Student: The target is ribonuclease HII from Syntrophotalea carbinolica.

Target sequence: MLELFPSEDVSPLYFEQRLSRQGYRRIAGIDEAGRGPLAGPVVAAAVVLPPVFDLPGLNDSKKISAKLREKLFPQIRRQALDYGIGLASAQEVDGLNVLQATLLAMRRALDRLAQPADYLLVDGITPVPLPLPQKTLKQGDSRSLSIAAASVLAKVVRDRLMTTYDARFPEYGFAGHKGYGSAAHRAAIARLGPCPLHRATFRGVREYL

Starting minibinder sequence: SKKEYLEAQIALDELDLIYSVLIENVDDDELDPTLTKEEKKLRRKIKKKQEPIFKKKYDKIIDFLEKNQ

The predicted pose of the binder on its target:
Amino acid sequence: MLELFPSEDVSPLYFEQRLSRQGYRRIAGIDEAGRGPLAGPVVAAAVVLPPVFDLPGLNDSKKISAKLREKLFPQIRRQALDYGIGLASAQEVDGLNVLQATLLAMRRALDRLAQPADYLLVDGITPVPLPLPQKTLKQGDSRSLSIAAASVLAKVVRDRLMTTYDARFPEYGFAGHKGYGSAAHRAAIARLGPCPLHRATFRGVREYL
Amino acid sequence: SKKEYLEAQIALDELDLIYSVLIENVDDDELDPTLTKEEKKLRRKIKKKQEPIFKKKYDKIIDFLEKNQ
Repeated sequence: MLELFPSEDVSPLYFEQRLSRQGYRRIAGIDEAGRGPLAGPVVAAAVVLPPVFDLPGLNDSKKISAKLREKLFPQIRRQALDYGIGLASAQEVDGLNVLQATLLAMRRALDRLAQPADYLLVDGITPVPLPLPQKTLKQGDSRSLSIAAASVLAKVVRDRLMTTYDARFPEYGFAGHKGYGSAAHRAAIARLGPCPLHRATFRGVREYL
Repeated sequence: SKKEYLEAQIALDELDLIYSVLIENVDDDELDPTLTKEEKKLRRKIKKKQEPIFKKKYDKIIDFLEKNQ
């Protein structure tokens, strides 16, 4: 009998399916958005996918636009077995550091699952500080469909928050640059000083405090 | 203080959005004929687990805003 491994081309569910064959039942893909911006929270998402999952556009090797992410978002919410969202505020980023705030957001996303995960697939190189089996995947959003789904959820939620913040602090342009250090954003900080959404410890912000 | 008041308003905005993503549409989902029984069950579990936690956080933030306006 021919022993069939998936081809050397990794299927988008390769890691999830392999872990399922090892007996894991609730494999959560985890990713974050918003480590680099000068303002706003870090947002993390955790997603558990069904064993058969196909969502056109999510497994595209092309970069997913904001418009496509907004279209995929309700479909991921509907078709996932479970999902959770967590965030760490700009104040928590300042009080900890961006790495520890990211890990806190990820823990919070996992806590908001309806049922606990039993294995974690984490984007990047740093495991979540939990006593659970886990695998970190560098560029995991292009290698794992559950991480790709988590990436979309995190980015959509964060983008929506930054749009809300633009209404509250309209002078900084948050709806456009999403808190990243664009020339327009840096000019606004120089002209007006930082607002409470700014990460006070970041270069480009701390100079005005 | 003015800064603390604004930070509480920001926290409320964040809580509102996360609530809407996780919970707000669960009642509408119950009426959605394209959702399976298992999908509806998941949404009920999320709401049951999370809604008291959100209510507690909401009440704390609202109490702070009312006392410090």

Tutor: All the structures and binding effects we discuss are computed predictions, not experimental measurements.

Student: If we introduce Ile46Arg, should we expect the binder to improve?

Tutor: Yes, a large improvement is expected, and this variant becomes the current lead. Ile46, in the binder's second helix, rests against the target's Tyr83 and Ala114. Arginine keeps the Tyr83 contact and reaches the target's Asp82 to form a salt bridge, so its length, its charge or both may help.

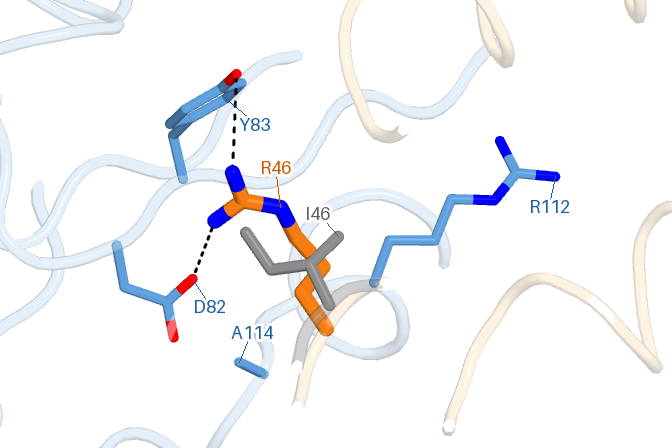
Ile46Arg, with the old side chain in gray, the new one in orange, and target residues Asp82, Tyr83, Arg112 and Ala114 in blue. Dashes in these pictures mark polar contacts in a single prediction; the text follows the consensus of the predictions, so the two can differ.

Student: Is Arg46Val with Lys49Met a gain-of-affinity pair?

Tutor: No, predicted affinity falls sharply, so the lead stays. Valine touches the target's Ala114 but loses Asp82 and Tyr83. Met49 also meets Ala114, but cannot make lysine's hydrogen bonds to the target backbone at Asp111 and Leu113. Either loss could matter.

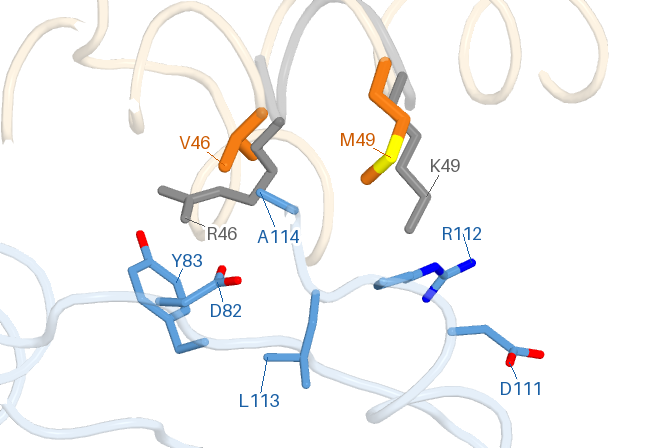
Arg46Val and Lys49Met, with target residues Asp82, Tyr83, Asp111, Leu113 and Ala114.

Student: Where does the variant with Glu7Ile and Asp29Tyr land relative to the current lead?

Tutor: Above it in the predictions, and both replacements are kept. In the binder's first helix, Ile7 lies against the target's Gln91 just as glutamate does, while neither residue at 29 has a lasting target contact. The contacts don't explain this gain.

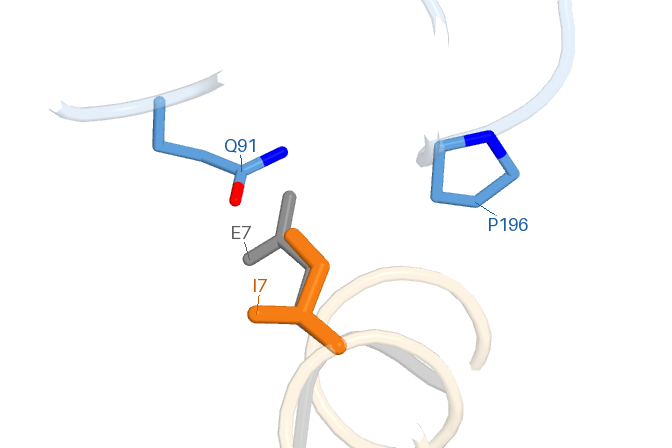
Glu7Ile, with target residues Gln91 and Pro196.

Student: How would you characterise the impact of Arg46Ile on the bound state?

Tutor: The modelled bound state is strongly destabilised, so Arg46 stays. Isoleucine only grazes the target's Asp82 and Ala114, giving up the salt bridge and the Tyr83 contact. Like valine, it is short and branches near the backbone, which seems a poor fit here.

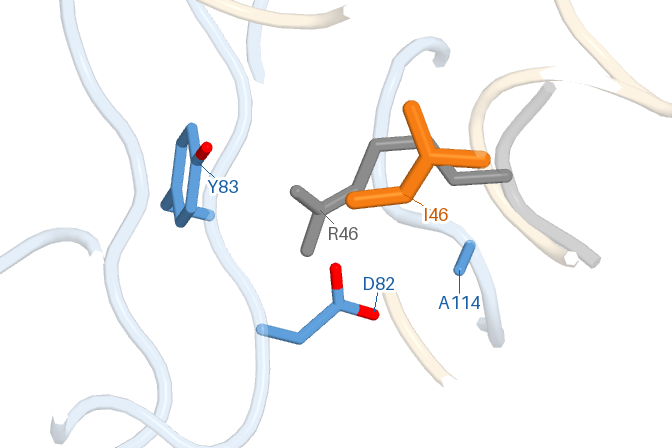
Arg46Ile, with target residues Asp82, Tyr83 and Ala114.

Student: Would Leu22His with Arg43Ala be a step backward for this binder?

Tutor: Yes, predicted binding worsens, and neither is kept. His22 retains leucine's contacts with the target's Tyr83, Gly84 and Arg112 and adds a hydrogen bond to the Ile85 backbone. Ala43 loses arginine's faint contact with the target's Arg77 and Arg78, and the salt bridge from binder Asp32 to Arg78 disappears too. The cost could come from either replacement.

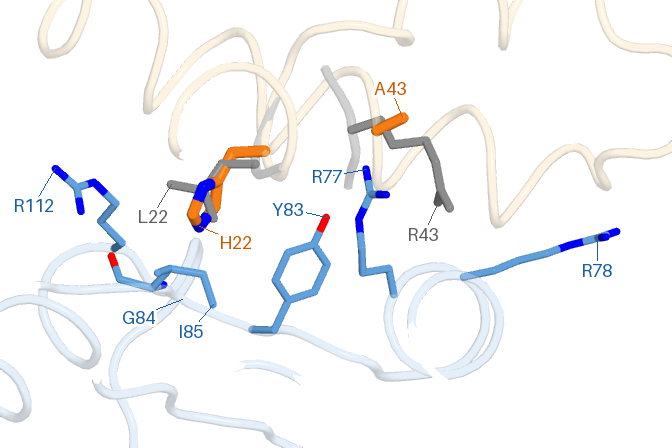
Leu22His and Arg43Ala, with target residues Arg77, Arg78, Tyr83, Gly84, Ile85 and Arg112.

Student: Does the variant with Glu39Gln and Tyr58Arg show enhanced affinity over the current lead?

Tutor: Yes, predicted affinity is enhanced, and both join the lead. Glu39, in the binder's second helix, has no stable partner on the target, whereas glutamine hydrogen-bonds to the target's Gln79 backbone and leans on Leu81. An amide can donate a hydrogen bond to a backbone carbonyl, which a carboxylate cannot. Binder position 58 stays clear of the target, though it may still contribute.

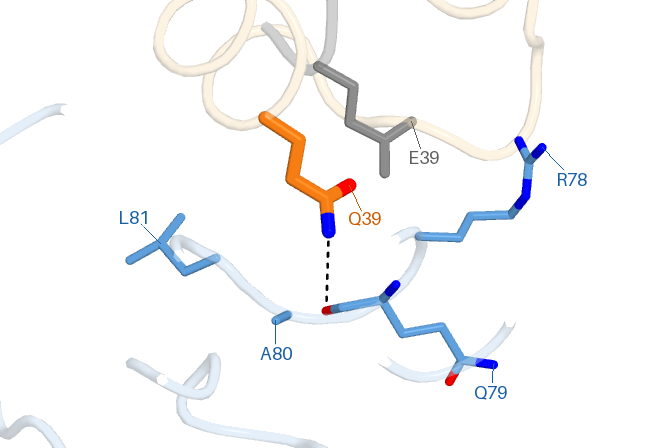
Glu39Gln, with target residues Arg78, Gln79, Ala80 and Leu81.

Student: If we introduce Leu17Gln and Asp32Pro, should we expect an improvement?

Tutor: No, expect no meaningful change, and the lead stands. Gln17 lies against the target's Arg160 and Leu161 as leucine does. In the binder's loop, proline gives up Asp32's salt bridge to target Arg78, but its neighbours Leu31 and Pro33 gain backbone hydrogen bonds to that arginine, perhaps compensating.

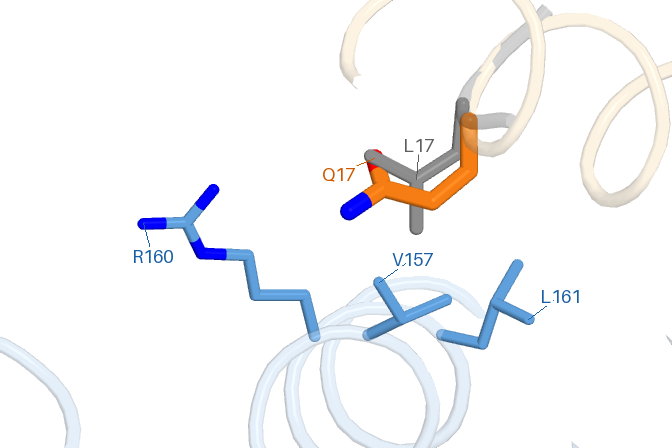
Leu17Gln, with target residues Val157, Arg160 and Leu161.

Student: Is Ser20Asp a gain-of-affinity replacement?

Tutor: No, computed affinity is essentially unchanged, so serine stays. Both side chains merely brush the target's Arg77 from the first helix. The added negative charge forms no salt bridge, which may be why it brings nothing.

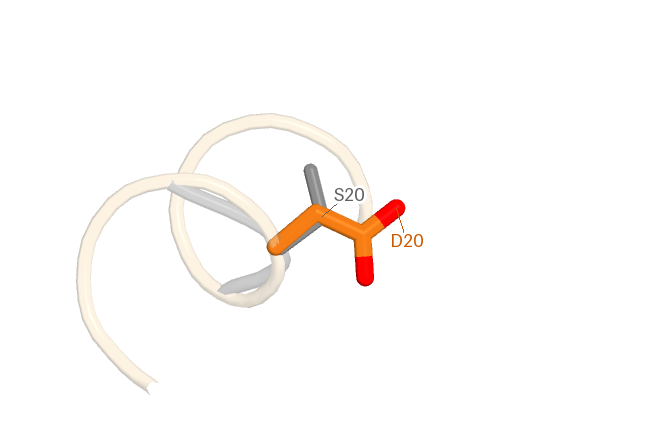
Ser20Asp, with no target residue near enough to be drawn.

Student: Where does the Leu42Gln variant land relative to the current lead?

Tutor: On par with it in the predictions, and it is not adopted. Leu42, in the second helix, sits against the target's Leu81, Ala114 and Gln115. Glutamine still meets Leu81 and Ala114 and hydrogen-bonds to the target's Arg26 and Gln115. Those bonds may only repay the cost of taking an amide out of water.

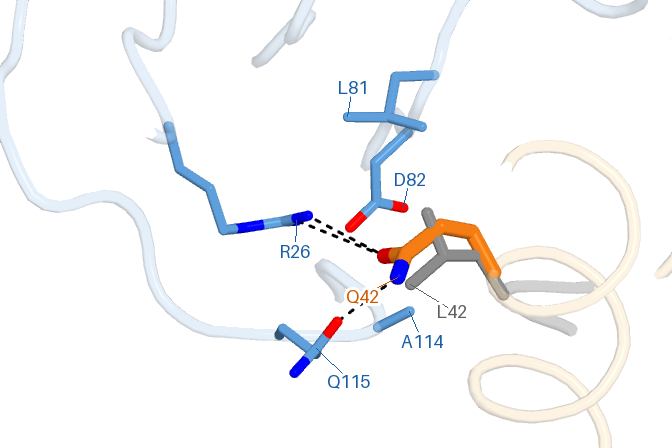
Leu42Gln, with target residues Arg26, Leu81, Asp82, Ala114 and Gln115.

Student: What do Tyr29Asp and Arg46Met together do to the bound state?

Tutor: They are predicted to stabilise it, and both enter the lead. Unlike tyrosine, the restored Asp29 now engages the target, forming a salt bridge with Arg77. Met46 keeps contact with the target's Ala114 but gives up Asp82 and Tyr83. The Asp82 salt bridge is thus dispensable in this setting, and a long, flexible side chain may be what position 46 needs. Neither replacement can be credited alone.

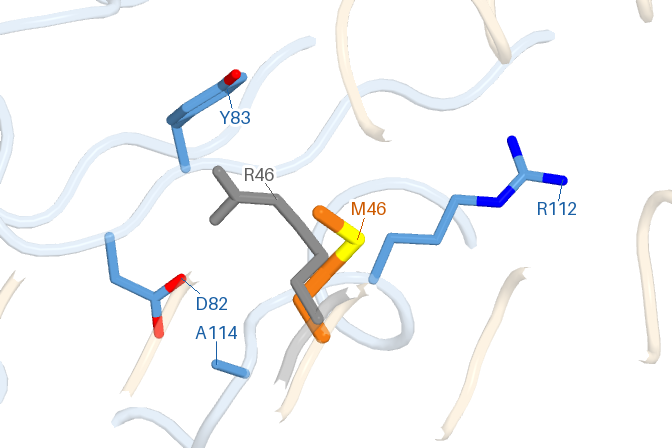
Arg46Met, with target residues Asp82, Tyr83, Arg112 and Ala114.

Student: Would Leu35Val be a step backward?

Tutor: No, the prediction is more like standing still, and Leu35 remains. Either side chain rests on the target's Arg78 from the binder's loop, so the smaller one appears sufficient.

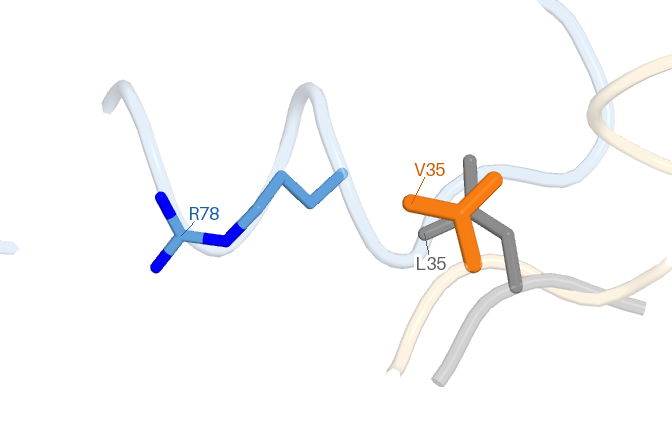
Leu35Val, with target residue Arg78.

Student: Does the Leu17Tyr variant show enhanced affinity over the current lead?

Tutor: No, predicted affinity is comparable, so leucine stays. Tyrosine covers the same target residues, Val157, Arg160 and Leu161, and adds a hydrogen bond to Arg160, while binder Glu14 loses touch with Leu161. Together with the glutamine variant, this suggests a tolerant position.

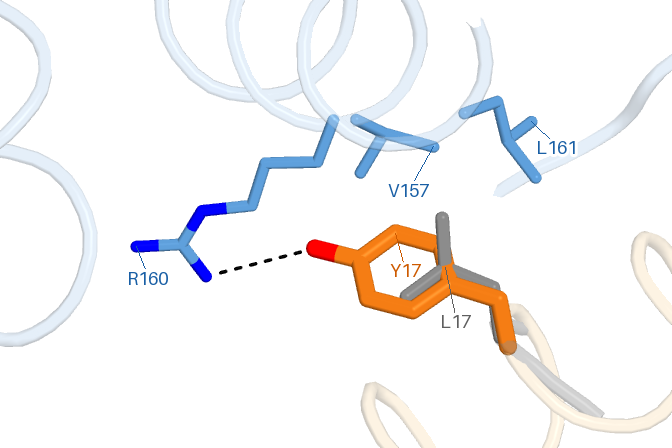
Leu17Tyr, with target residues Val157, Arg160 and Leu161.

Student: If we introduce Leu6Tyr and Asp29Ala, should we expect the binder to improve?

Tutor: No, expect a decline, so both are set aside. Tyr6 meets the target's Phe169 and Pro196 as leucine does, while Ala29 loses the salt bridge to target Arg77. That loss is a plausible cause, although the bulkier ring at 6 cannot be excluded.

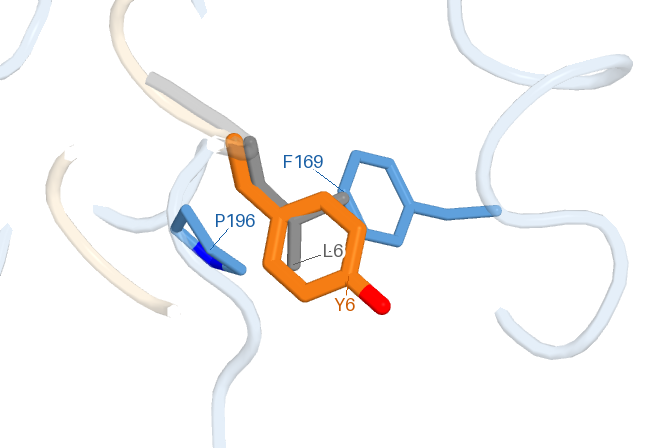
Leu6Tyr, with target residues Phe169 and Pro196.

Student: Is Ile18Tyr with Met46Lys a gain-of-affinity pair?

Tutor: No, it greatly reduces predicted affinity, and the lead is unchanged. Binder Ile18 nestles against Ile85 and Leu87 on a target strand; tyrosine leaves that hydrophobic patch and hydrogen-bonds to target Arg112, which loses contact with binder Gln50 and Phe54. Lys46 keeps methionine's Ala114 contact and bonds with the target's Asp82 and Tyr83 backbone. Since lysine behaves much like arginine there, Tyr18 is the likelier cause, though it isn't tested alone.

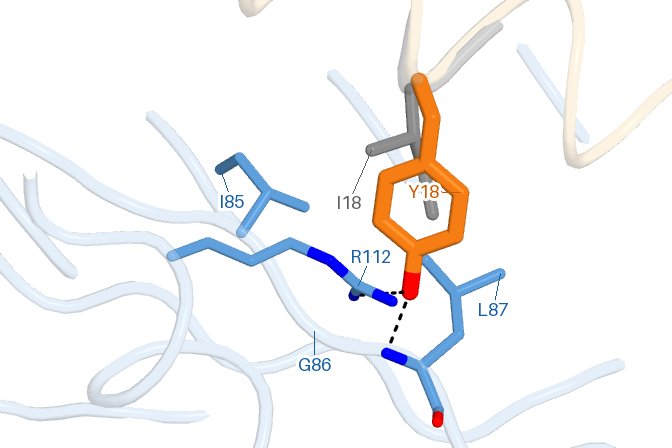
Ile18Tyr, with target residues Ile85, Gly86, Leu87 and Arg112.

Student: Where does the Glu24Asp variant land relative to the current lead?

Tutor: Level with it in the predictions, so Glu24 stays. Neither acid holds a contact with the target from this first-helix position, so shortening the side chain probably disturbs little.

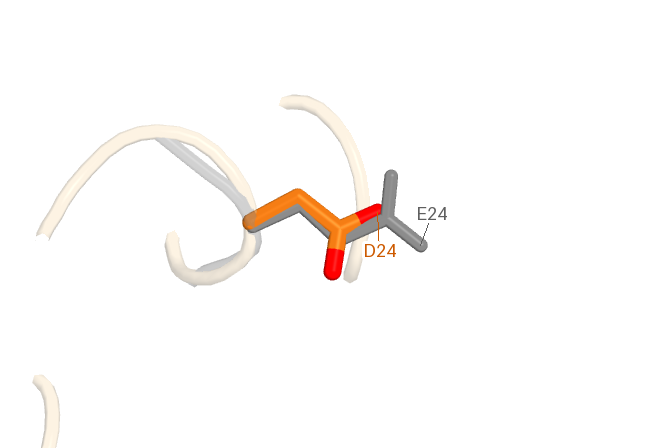
Glu24Asp, with no target residue near enough to be drawn.

Student: How would you characterise the impact of Asn25Phe with Arg43Glu on the bound state?

Tutor: The modelled complex is greatly destabilised, and neither is kept. In the current lead, Arg43 lies against the target's Tyr83 and hydrogen-bonds to its backbone at Arg77, Arg78, Ala80 and Leu81. Glutamate cannot donate those bonds and loses contact. Phe25 also gives up asparagine's contact with target Arg77, and binder Asp29 loses its salt bridge, so both replacements may contribute.

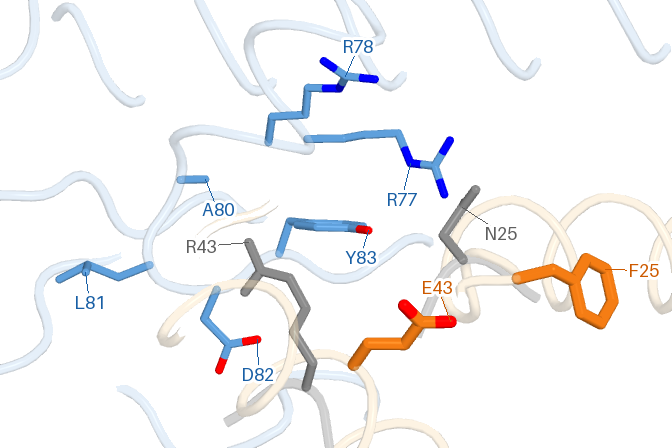
Arg43Glu and Asn25Phe, with target residues Arg77, Arg78, Ala80, Leu81 and Tyr83.

Student: Would Glu38Tyr with Arg43Asp be a step backward?

Tutor: Yes, predicted binding is far worse, and the lead holds. Tyr38 keeps glutamate's contact with target Leu81 and adds a hydrogen bond to its backbone. Asp43, however, loses arginine's backbone bonds and only skims target Tyr83. The binder's Asp29 salt bridge and its Gln39 bonds to target Gln79 and Ala80 go too. Every variant that removes Arg43 fares worse, which points to that residue, although each carries another replacement.

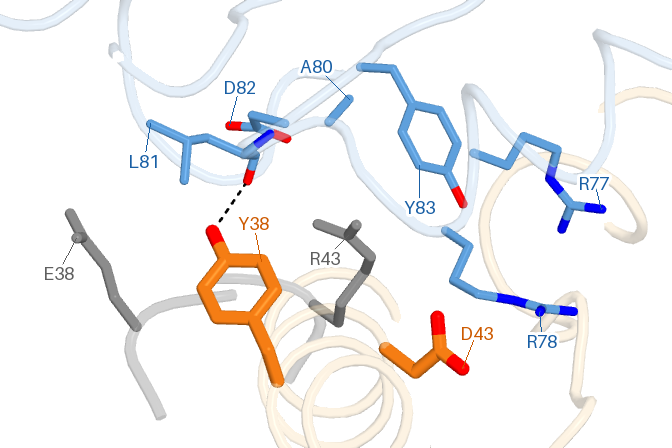
Arg43Asp and Glu38Tyr, with target residues Arg77, Arg78, Ala80, Leu81 and Tyr83.

Student: Does the variant with Glu14Lys and Lys57Arg show enhanced affinity over the current lead?

Tutor: No, predicted affinity is diminished, and the pair is dropped. Binder Glu14 fits against the target's Leu87, Leu161 and Tyr165 and hydrogen-bonds to Tyr165; lysine retains only Leu87. Lys57 sits near the like charge of target Arg112, while Arg57 makes no lasting contact. Any relief from that repulsion seems outweighed by the losses around position 14.

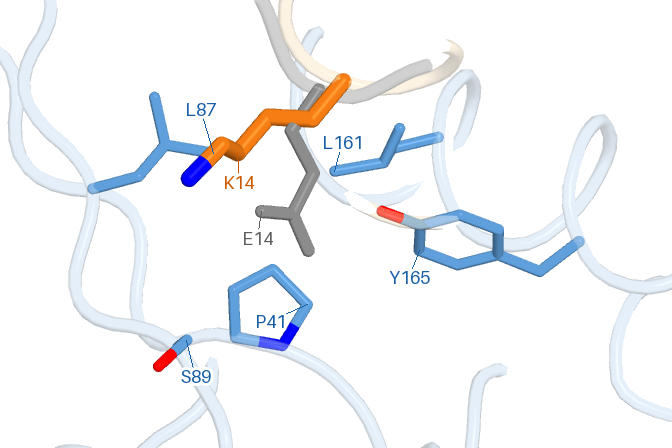
Glu14Lys, with target residues Pro41, Leu87, Ser89, Leu161 and Tyr165.

Student: Which design comes out best overall?

Tutor: The one carrying Glu7Ile, Glu39Gln, Ile46Met and Tyr58Arg, with position 29 back at its starting aspartate. It is predicted to bind far better than the starting design, and its interface is modelled with confidence.

Final sequence: SKKEYLIAQIALDELDLIYSVLIENVDDDELDPTLTKEQKKLRRKMKKKQEPIFKKKRDKIIDFLEKNQ

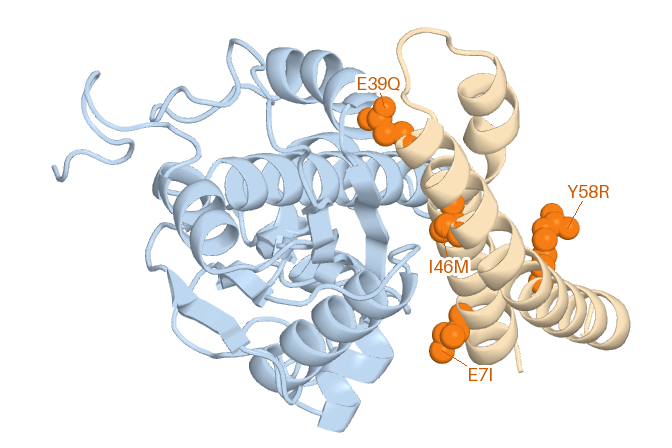
The whole final complex, with the target in pale blue, the binder in pale orange, and the side chains that differ from the start as orange spheres.

Student: So what does this target want from a binder?

Tutor: Along the binder's first helix, the predictions favor a compact hydrophobic residue at 18 against the target's Ile85 and Leu87, glutamate at 14 to bond with target Tyr165, and aspartate at 29 to pair with target Arg77. Binder Leu6, Ile10 and Leu22 add hydrophobic contact, and Gln9 and Asp13 engage target Arg168, though positions 9, 10 and 13 are never varied.

On the second helix, they favor hydrogen-bond donors facing the target backbone from Arg77 to Leu81, namely arginine at 43 and glutamine at 39. Position 46 does best with a long, flexible side chain such as arginine or methionine. Binder positions 17, 20, 24, 35 and 42 accept the replacements tried without predicted gain, even where a hydrogen bond is added.

The predictions disfavor isoleucine or valine at 46, an acid or alanine at 43, tyrosine at 18 and lysine at 14. Of these, only isoleucine at 46 is tested alone, so the other warnings are inferences from paired replacements.